Student: The target is the DUF1018 domain-containing protein from Ornithobacterium rhinotracheale.

Target sequence: MKTIEKIQQIVANKGVSAVDLALNVSAMSDGRTTLLEELNEKELTLLLKCYAPKANLNDYVTHLEIEDEKKRLRSIVLKIATKIGVHNPESWAPFNNFMLKSSILHKPLKDYDLEELKELVKQFKSMERKEDAYRKVAGSKPWFRKLGGKPSEN

Starting minibinder sequence: SEEIEALRRELKRLKARLDRLYRQIKRAGDGPRGDELREQFAETMAEAKDVAEELLRLEREARAAQ

This is the structural model for those sequences.
């Protein structure tokens, strides 16, 4: 299969917009053209690497998207932590202590990367479900508030 | 054509600005300054997409005339 045909298939399968393709074609040709059919074989090979699973050619947008997603996941963790009594926005000490002693990787929230944050959200969602179950029992105390095995309460 | 060449130069300038903004965002990190730069990056990217769309249209027309 010709290189240009491979690129056309990837564009169709991934739903790459015509404008996004044109930006990449322009980049690969150093501004010479936006038309895929005007790329030479070297430029087509570079463009194909841009769309490959291991290609790293669009780092700026990808990096900013990763940073935004990390901020979103941290926000989810903090929201759940506040709900179940692990976190008080006016005093970070209980939350920081929980992250060091009890979080899945035993490190500060800021040190979790994107994939680790996804697993951390699963931990906090599990704790939220347990807390919700305890709240259905009249008089139950949240276990986390005391860190001694009693149900947490917020 | 002169129109096409002008748009190619504009797109090149916009790409250079995106490169500079990216480096500034990395240096500034999180905070009001970084948030301001991220907004400027998004605006500049939208401009670059608008220019690329027009350039794509014109280059297709020029090729079809051959």
């Amino acid at each position: 299969m010709k290189t240009i045909e491979k690129i056309q298939q990837i564009v169709a399968n991934k739903g790459v917009s015509a404008v996004d393709l044109a930006l990449n074609v322009s980049a690969m040709s150093d501004g010479r053209t936006t038309l895929l059919e005007e790329l030479n074989e070297k430029e087509l090979t570079l463009l194909l690497k841009c769309y490959a699973p291991k290609a790293n050619l669009n780092d700026y947008v990808t990096h900013l998207e990763i940073e935004d997603e990390k901020k979103r996941l941290r926000s989810i963790v903090l929201k759940i932590a506040t709900k179940i009594g692990v976190h008080n926005p006016e005093s970070w000490a209980p939350f920081n202590n929980f992250m060091l002693k009890s979080s899945i990787l035993h490190k500060p929230l800021k040190d979790y990367d994107l994939e680790e944050l996804k697993e951390l959200v699963k931990q906090f969602k599990s704790m939220e479900r347990k807390e919700d179950a305890y709240r259905k029992v009249a008089g139950s105390k949240p276990w986390f508030r005391k860190l001694g095995g009693k149900p947490s309460e917020n | 054509s002169e129109e096409i060449e002008a748009l190619r130069r504009e797109l090149k300038r916009l790409k250079a600005r995106l490169d500079r903004l990216y480096r500034q965002i990395k240096r500034a990190g999180d905070g009001p300054r970084g948030d301001e730069l991220r907004e400027q990056f998004a605006e500049t990217m939208a401009e670059a997409k608008d220019v690329a769309e027009e350039l794509l249209r014109l280059e297709r027309e020029a090729r079809a005339a051959q």

Tutor: Every structure and outcome we discuss is a prediction, and none is a measurement.

Student: Which is predicted to bind more tightly, the starting design or a mutant with methionine in place of Glu59?

Tutor: The starting design, by far. Glu59, on the binder's second helix, rests against target loop residues Thr33 and Leu35 and hydrogen-bonds to Thr34, including its backbone. Methionine cannot replace those bonds, which may be why the mutant has no reliable placement on the target.

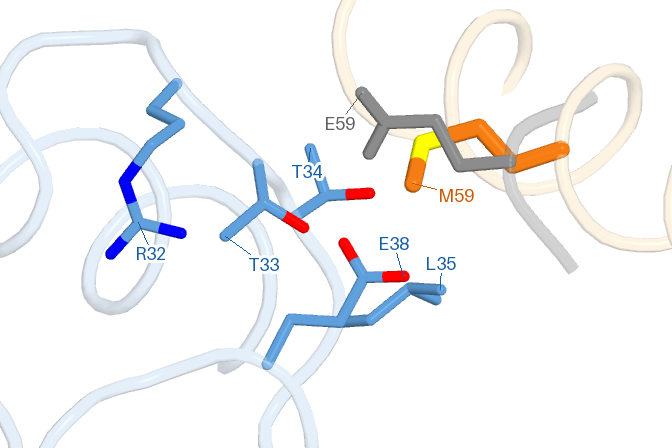
Methionine (orange) in place of Glu59 (gray), overlaid on the earlier pose, with target residues Thr33, Thr34 and Leu35 in blue. The close-ups each come from a single predicted structure, whose polar contacts are dashed; the text follows the consensus of the predictions, so the two can differ.

Student: Does glutamine in place of Asp30 loosen the binder's hold?

Tutor: Yes, the predicted hold is reduced, so the starting design remains the current lead. Neither residue at this binder loop position keeps steady contact with the target, so the contacts don't explain the loss.

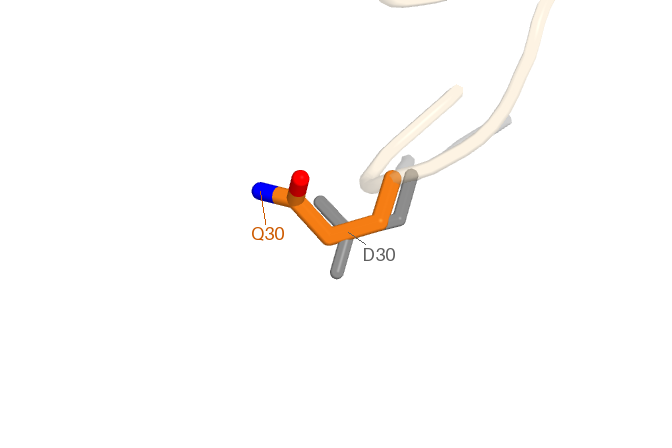
Glutamine in place of Asp30, with the old binder overlaid on the new pose and no target residue near enough to draw.

Student: What is the expected effect of glycine in place of Asp19 together with methionine in place of Tyr22?

Tutor: They are expected to enhance binding, and both enter the current lead. Neither original residue, on the first helix, steadily touches the target, nor does Gly19, but Met22 packs against target Leu64 and Glu65. Binder Lys15 trades target Ser26 for His63, Leu64 and Glu67, while binder Phe41 leaves Leu64. Flexible, nonpolar methionine plausibly suits that patch, but neither change can be credited alone.

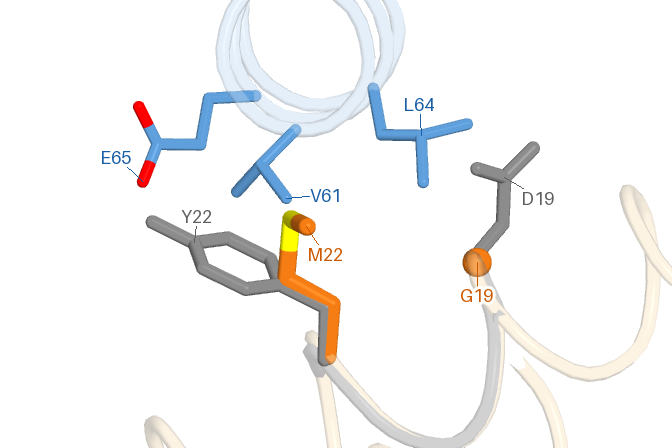
Methionine in place of Tyr22 and glycine in place of Asp19, with the old binder overlaid on the new pose, beside target Val61, Leu64 and Glu65.

Student: Imagine the current lead with alanine in place of Met22 and glutamine in place of Lys49. How would its affinity compare?

Tutor: Its predicted affinity is far lower, with no convincing bound arrangement. Alanine lacks Met22's reach. Lys49, on the second helix, lies against target Val19 and Leu23 and forms a salt bridge with Asp20, which neutral glutamine cannot do. Either loss, or both, could be responsible.

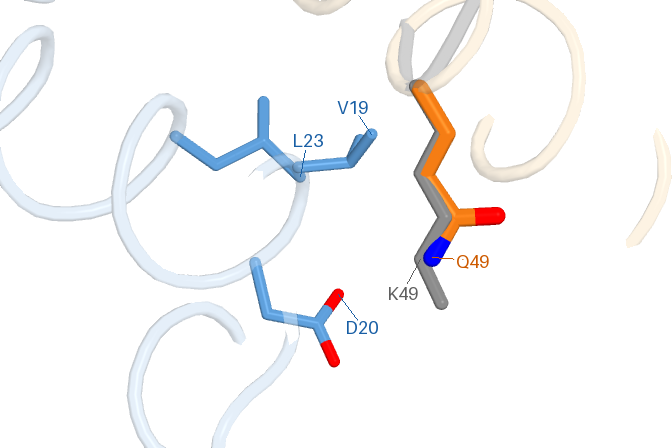
Glutamine in place of Lys49, overlaid on the earlier pose beside target Val19, Asp20 and Leu23.

Student: Is binding impaired by arginine in place of Leu18?

Tutor: Yes, predicted binding is severely impaired. Leu18, on the first helix, packs against target Leu64, whereas the mutant cannot be placed with confidence. A positive charge may sit poorly among this position's present neighbours.

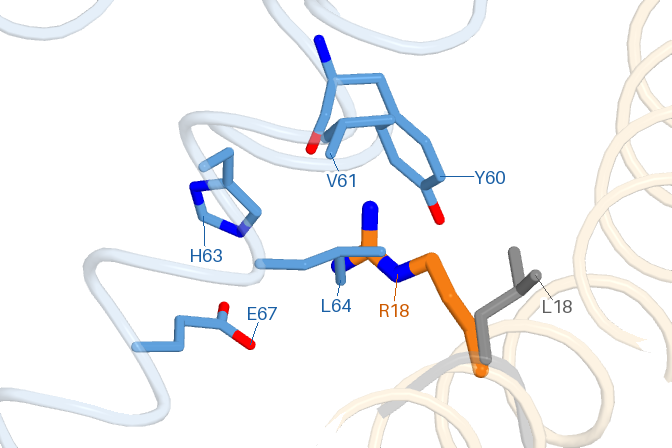
Arginine in place of Leu18, overlaid on the earlier pose beside target Tyr60, His63, Leu64 and Glu67.

Student: Compare the current lead with a mutant carrying methionine in place of Ala52. Which binds more tightly?

Tutor: The current lead, by a wide predicted margin. Ala52, on the second helix, sits against target Leu23. The mutant has no dependable docked position, suggesting too little room for a longer side chain.

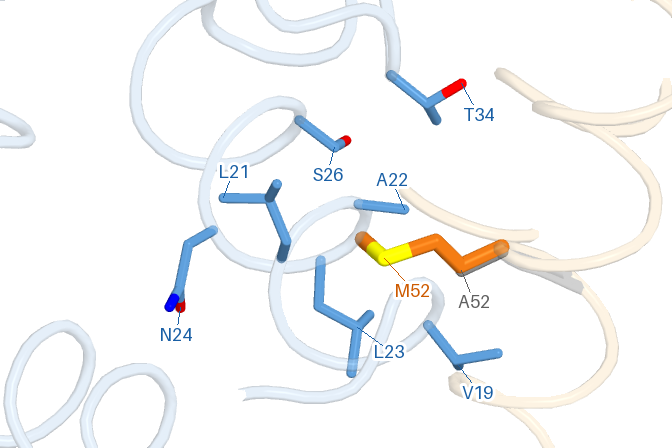
Methionine in place of Ala52, overlaid on the earlier pose beside target Ala22, Leu23 and Ser26.

Student: Do glutamate in place of Arg23 and asparagine in place of Glu59 together reduce the hold?

Tutor: Yes, the modelled hold is greatly reduced, and the placement becomes uncertain. Arg23, on the first helix, forms a salt bridge with target Asp68, though it also lies near positive Lys71. Glutamate could repel Asp68, while asparagine may be too short for Glu59's bonds to target Thr34. This mutant cannot separate the two effects.

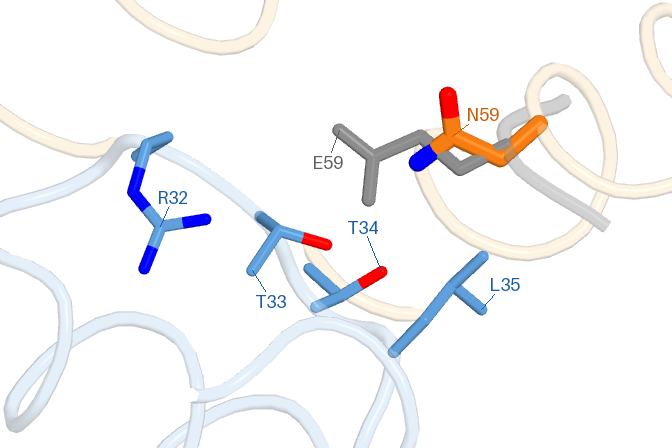
Asparagine in place of Glu59, overlaid on the earlier pose beside target Thr33, Thr34 and Leu35.

Student: What should we expect from leucine in place of Glu53?

Tutor: Essentially no effect on predicted binding, so the current lead stays. Glu53, on the second helix, packs against target Val19, which leucine only grazes. Binder Lys15 loses its hydrogen bond to target His63, and binder Lys26 its salt bridge to target Asp68, apparently at little cost.

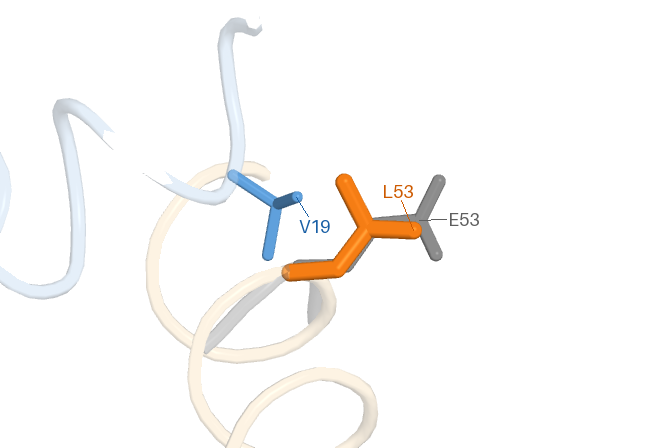
Leucine in place of Glu53, beside target Val19.

Student: Suppose the only change is methionine in place of Phe41. How would the affinity compare?

Tutor: The computed affinity is comparable, and the change is not kept. Phe41, on the second helix, leans on target Val61, while methionine just brushes it. The same Lys15 and Lys26 links disappear. The aromatic ring seems dispensable here.

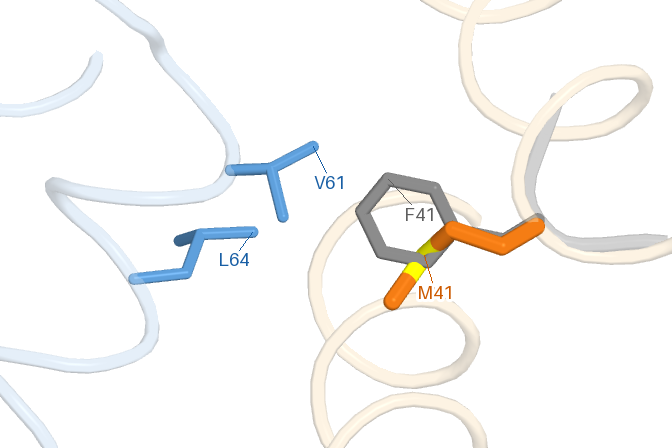
Methionine in place of Phe41, beside target Val61 and Leu64.

Student: Does phenylalanine in place of Leu18 impair binding?

Tutor: Yes, it is predicted to. The ring keeps target Leu64 and adds Tyr60, and binder Lys15 gains a salt bridge to target Asp30. But Lys15 loses target His63, and target Asp68 loses both its packing with binder Arg23 and its salt bridge with binder Lys26. The rigid ring may gain local contact by unsettling the rest of the helix.

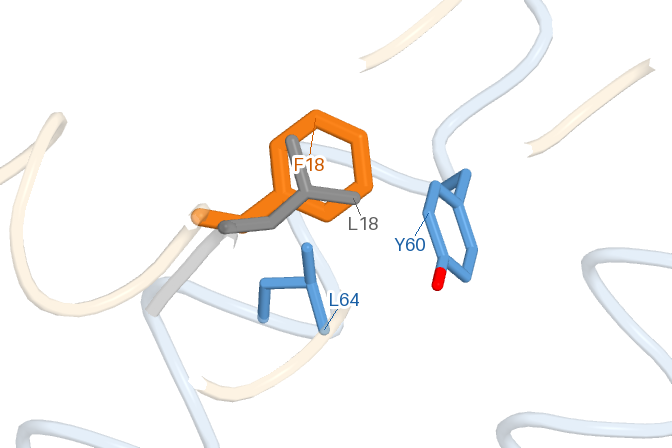
Phenylalanine in place of Leu18, beside target Tyr60 and Leu64.

Student: Which binds more tightly, a mutant with asparagine in place of Ala52 or the current lead?

Tutor: The predictions strongly favor the current lead, and give the mutant no trustworthy placement. Polar asparagine and nonpolar methionine both fare badly where alanine meets target Leu23, so size is the likely problem.

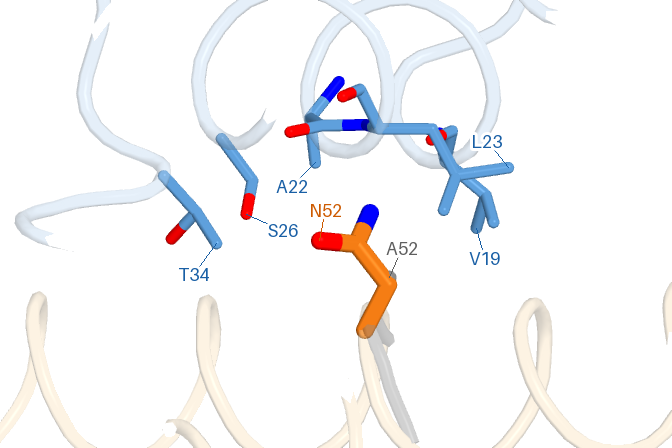
Asparagine in place of Ala52, overlaid on the earlier pose beside target Ala22, Leu23 and Ser26.

Student: Does lysine in place of Glu59 weaken the hold?

Tutor: Yes, the predicted hold falls sharply, with no clear binding arrangement. Lysine reverses the charge, and its side chain cannot accept hydrogen bonds from target Thr34. That loop seems to need glutamate's combination of reach and acceptor oxygens.

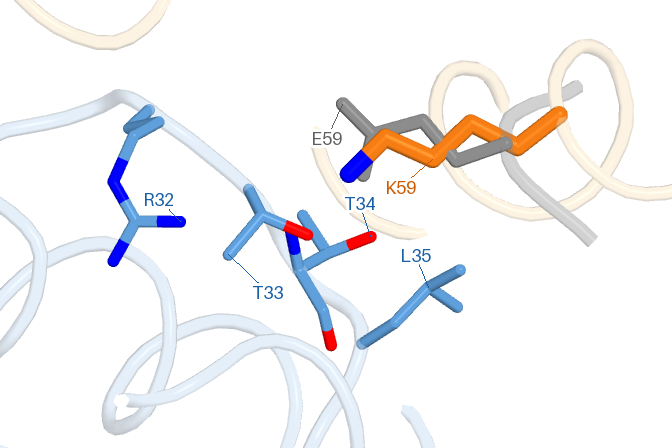
Lysine in place of Glu59, overlaid on the earlier pose beside target Arg32, Thr33, Thr34 and Leu35.

Student: What is the expected effect of isoleucine in place of Arg60?

Tutor: It is expected to diminish binding greatly, leaving the binder's position unresolved. Yet Arg60, on the second helix, only skims target Leu35, so the contacts don't account for so large a loss.

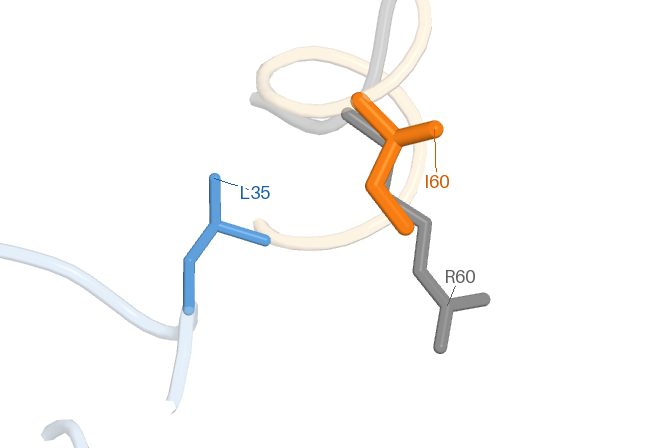
Isoleucine in place of Arg60, overlaid on the earlier pose beside target Leu35.

Student: Picture the current lead with histidine in place of Lys15. How would its affinity compare?

Tutor: Its predicted affinity is higher, and it becomes the current lead. Lys15, on the first helix, contacts target His63, Leu64 and Glu67. Histidine keeps Leu64, settles against Ser26, Ala27 and Tyr60, and hydrogen-bonds to Tyr60. Its compact, polar ring may help by bridging two helical stretches of the target.

Elsewhere, binder Leu11 reaches target Ser26, and binder Lys12 and Arg20 gain salt bridges to target Asp30 and Asp68, respectively. Binder Met22 leaves Leu64, while Asp68 loses its packing with binder Arg23 and its bridge to binder Lys26.

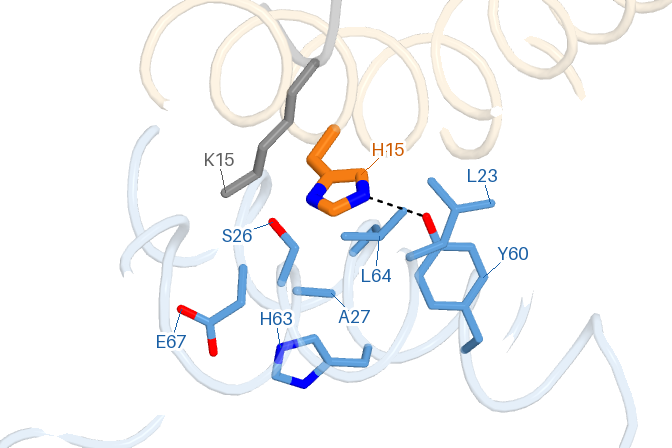
Histidine in place of Lys15, beside target Ser26, Ala27, Tyr60, His63, Leu64 and Glu67.

Student: In this lead, is binding impaired by arginine in place of Leu18?

Tutor: Not at all; predicted binding is enhanced, and the change joins the current lead. Arginine keeps leucine's contact with target Leu64 and adds Tyr60. Binder His15 swaps its hydrogen bond to Tyr60 for bonds to target Ser26 and the backbone of Ala27. Binder Arg20 loses its bridge to target Asp68, and binder Lys49 leaves target Val19.

The same change fares very badly alongside Lys15, about one helical turn away. Perhaps replacing that lysine relieves charge repulsion or makes room for arginine.

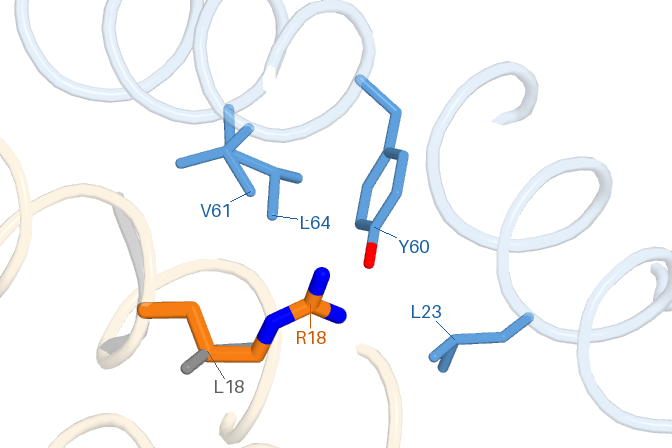
Arginine in place of Leu18, beside target Leu23, Tyr60, Val61 and Leu64.

Student: Which binds more tightly, the current lead or a mutant with aspartate in place of Lys26?

Tutor: The current lead is predicted to, by far. Lys26, on the first helix, packs against target Glu65 and forms a salt bridge with it. Aspartate makes no lasting contact, probably because it is short and repelled by that acidic surface. Binder His15 and Arg18 also lose target Leu64, and binder Met22 loses target Val61. New packing of binder Arg8 on target Arg32, and binder Lys49 on target Val19, does not compensate.

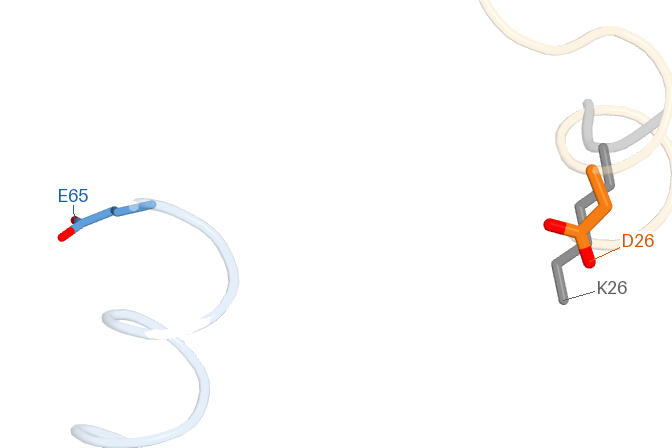
Aspartate in place of Lys26, beside target Glu65.

Student: Which design is best overall?

Tutor: The one with histidine in place of Lys15, arginine in place of Leu18, glycine in place of Asp19 and methionine in place of Tyr22. It is predicted to bind far better than the starting design, with a confidently modelled interface.

Final sequence: SEEIEALRRELKRLHARRGRLMRQIKRAGDGPRGDELREQFAETMAEAKDVAEELLRLEREARAAQ

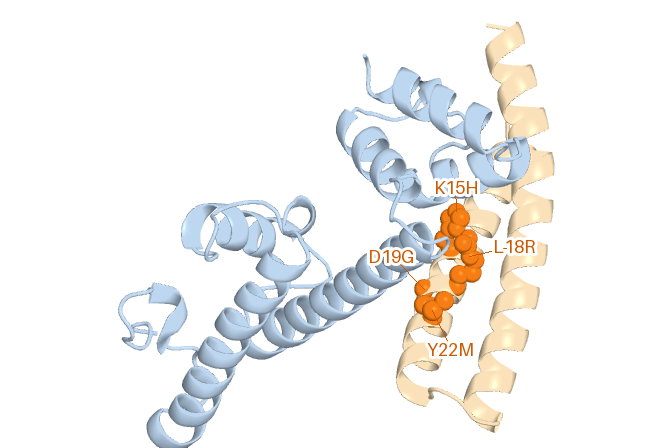
The whole final complex, with the target pale blue, the binder pale orange and the side chains that differ from the start as orange spheres.

Student: So what does this target want from a binder?

Tutor: On the binder's first helix, the predictions favor histidine at 15 against target Ser26, Ala27 and Leu64, and, with that histidine present, arginine at 18 across target Tyr60 and Leu64. They favor methionine at 22 against target Val61 and Glu65, although its benefit is not separated from Gly19's. Positive side chains at 23 and 26 complement the target's acidic Glu65, Asp68 and Glu69.

On the second helix, they favor a small alanine at 52 against target Leu23 and a hydrogen-bonding glutamate at 59 for target Thr34. Around these, binder Lys49 pairs with target Asp20, binder Leu56 covers target Ala18 and Ala22, and binder Arg63 pairs with target Glu37 and Glu38. Positions 41 and 53 each tolerate the one alternative tried.

The predictions argue against larger residues at 52, replacing Glu59, negative charge facing the acidic patch and, alongside Lys15, phenylalanine or arginine at 18. They also favor keeping binder Asp30 and Arg60, even though these make little or no contact with the target.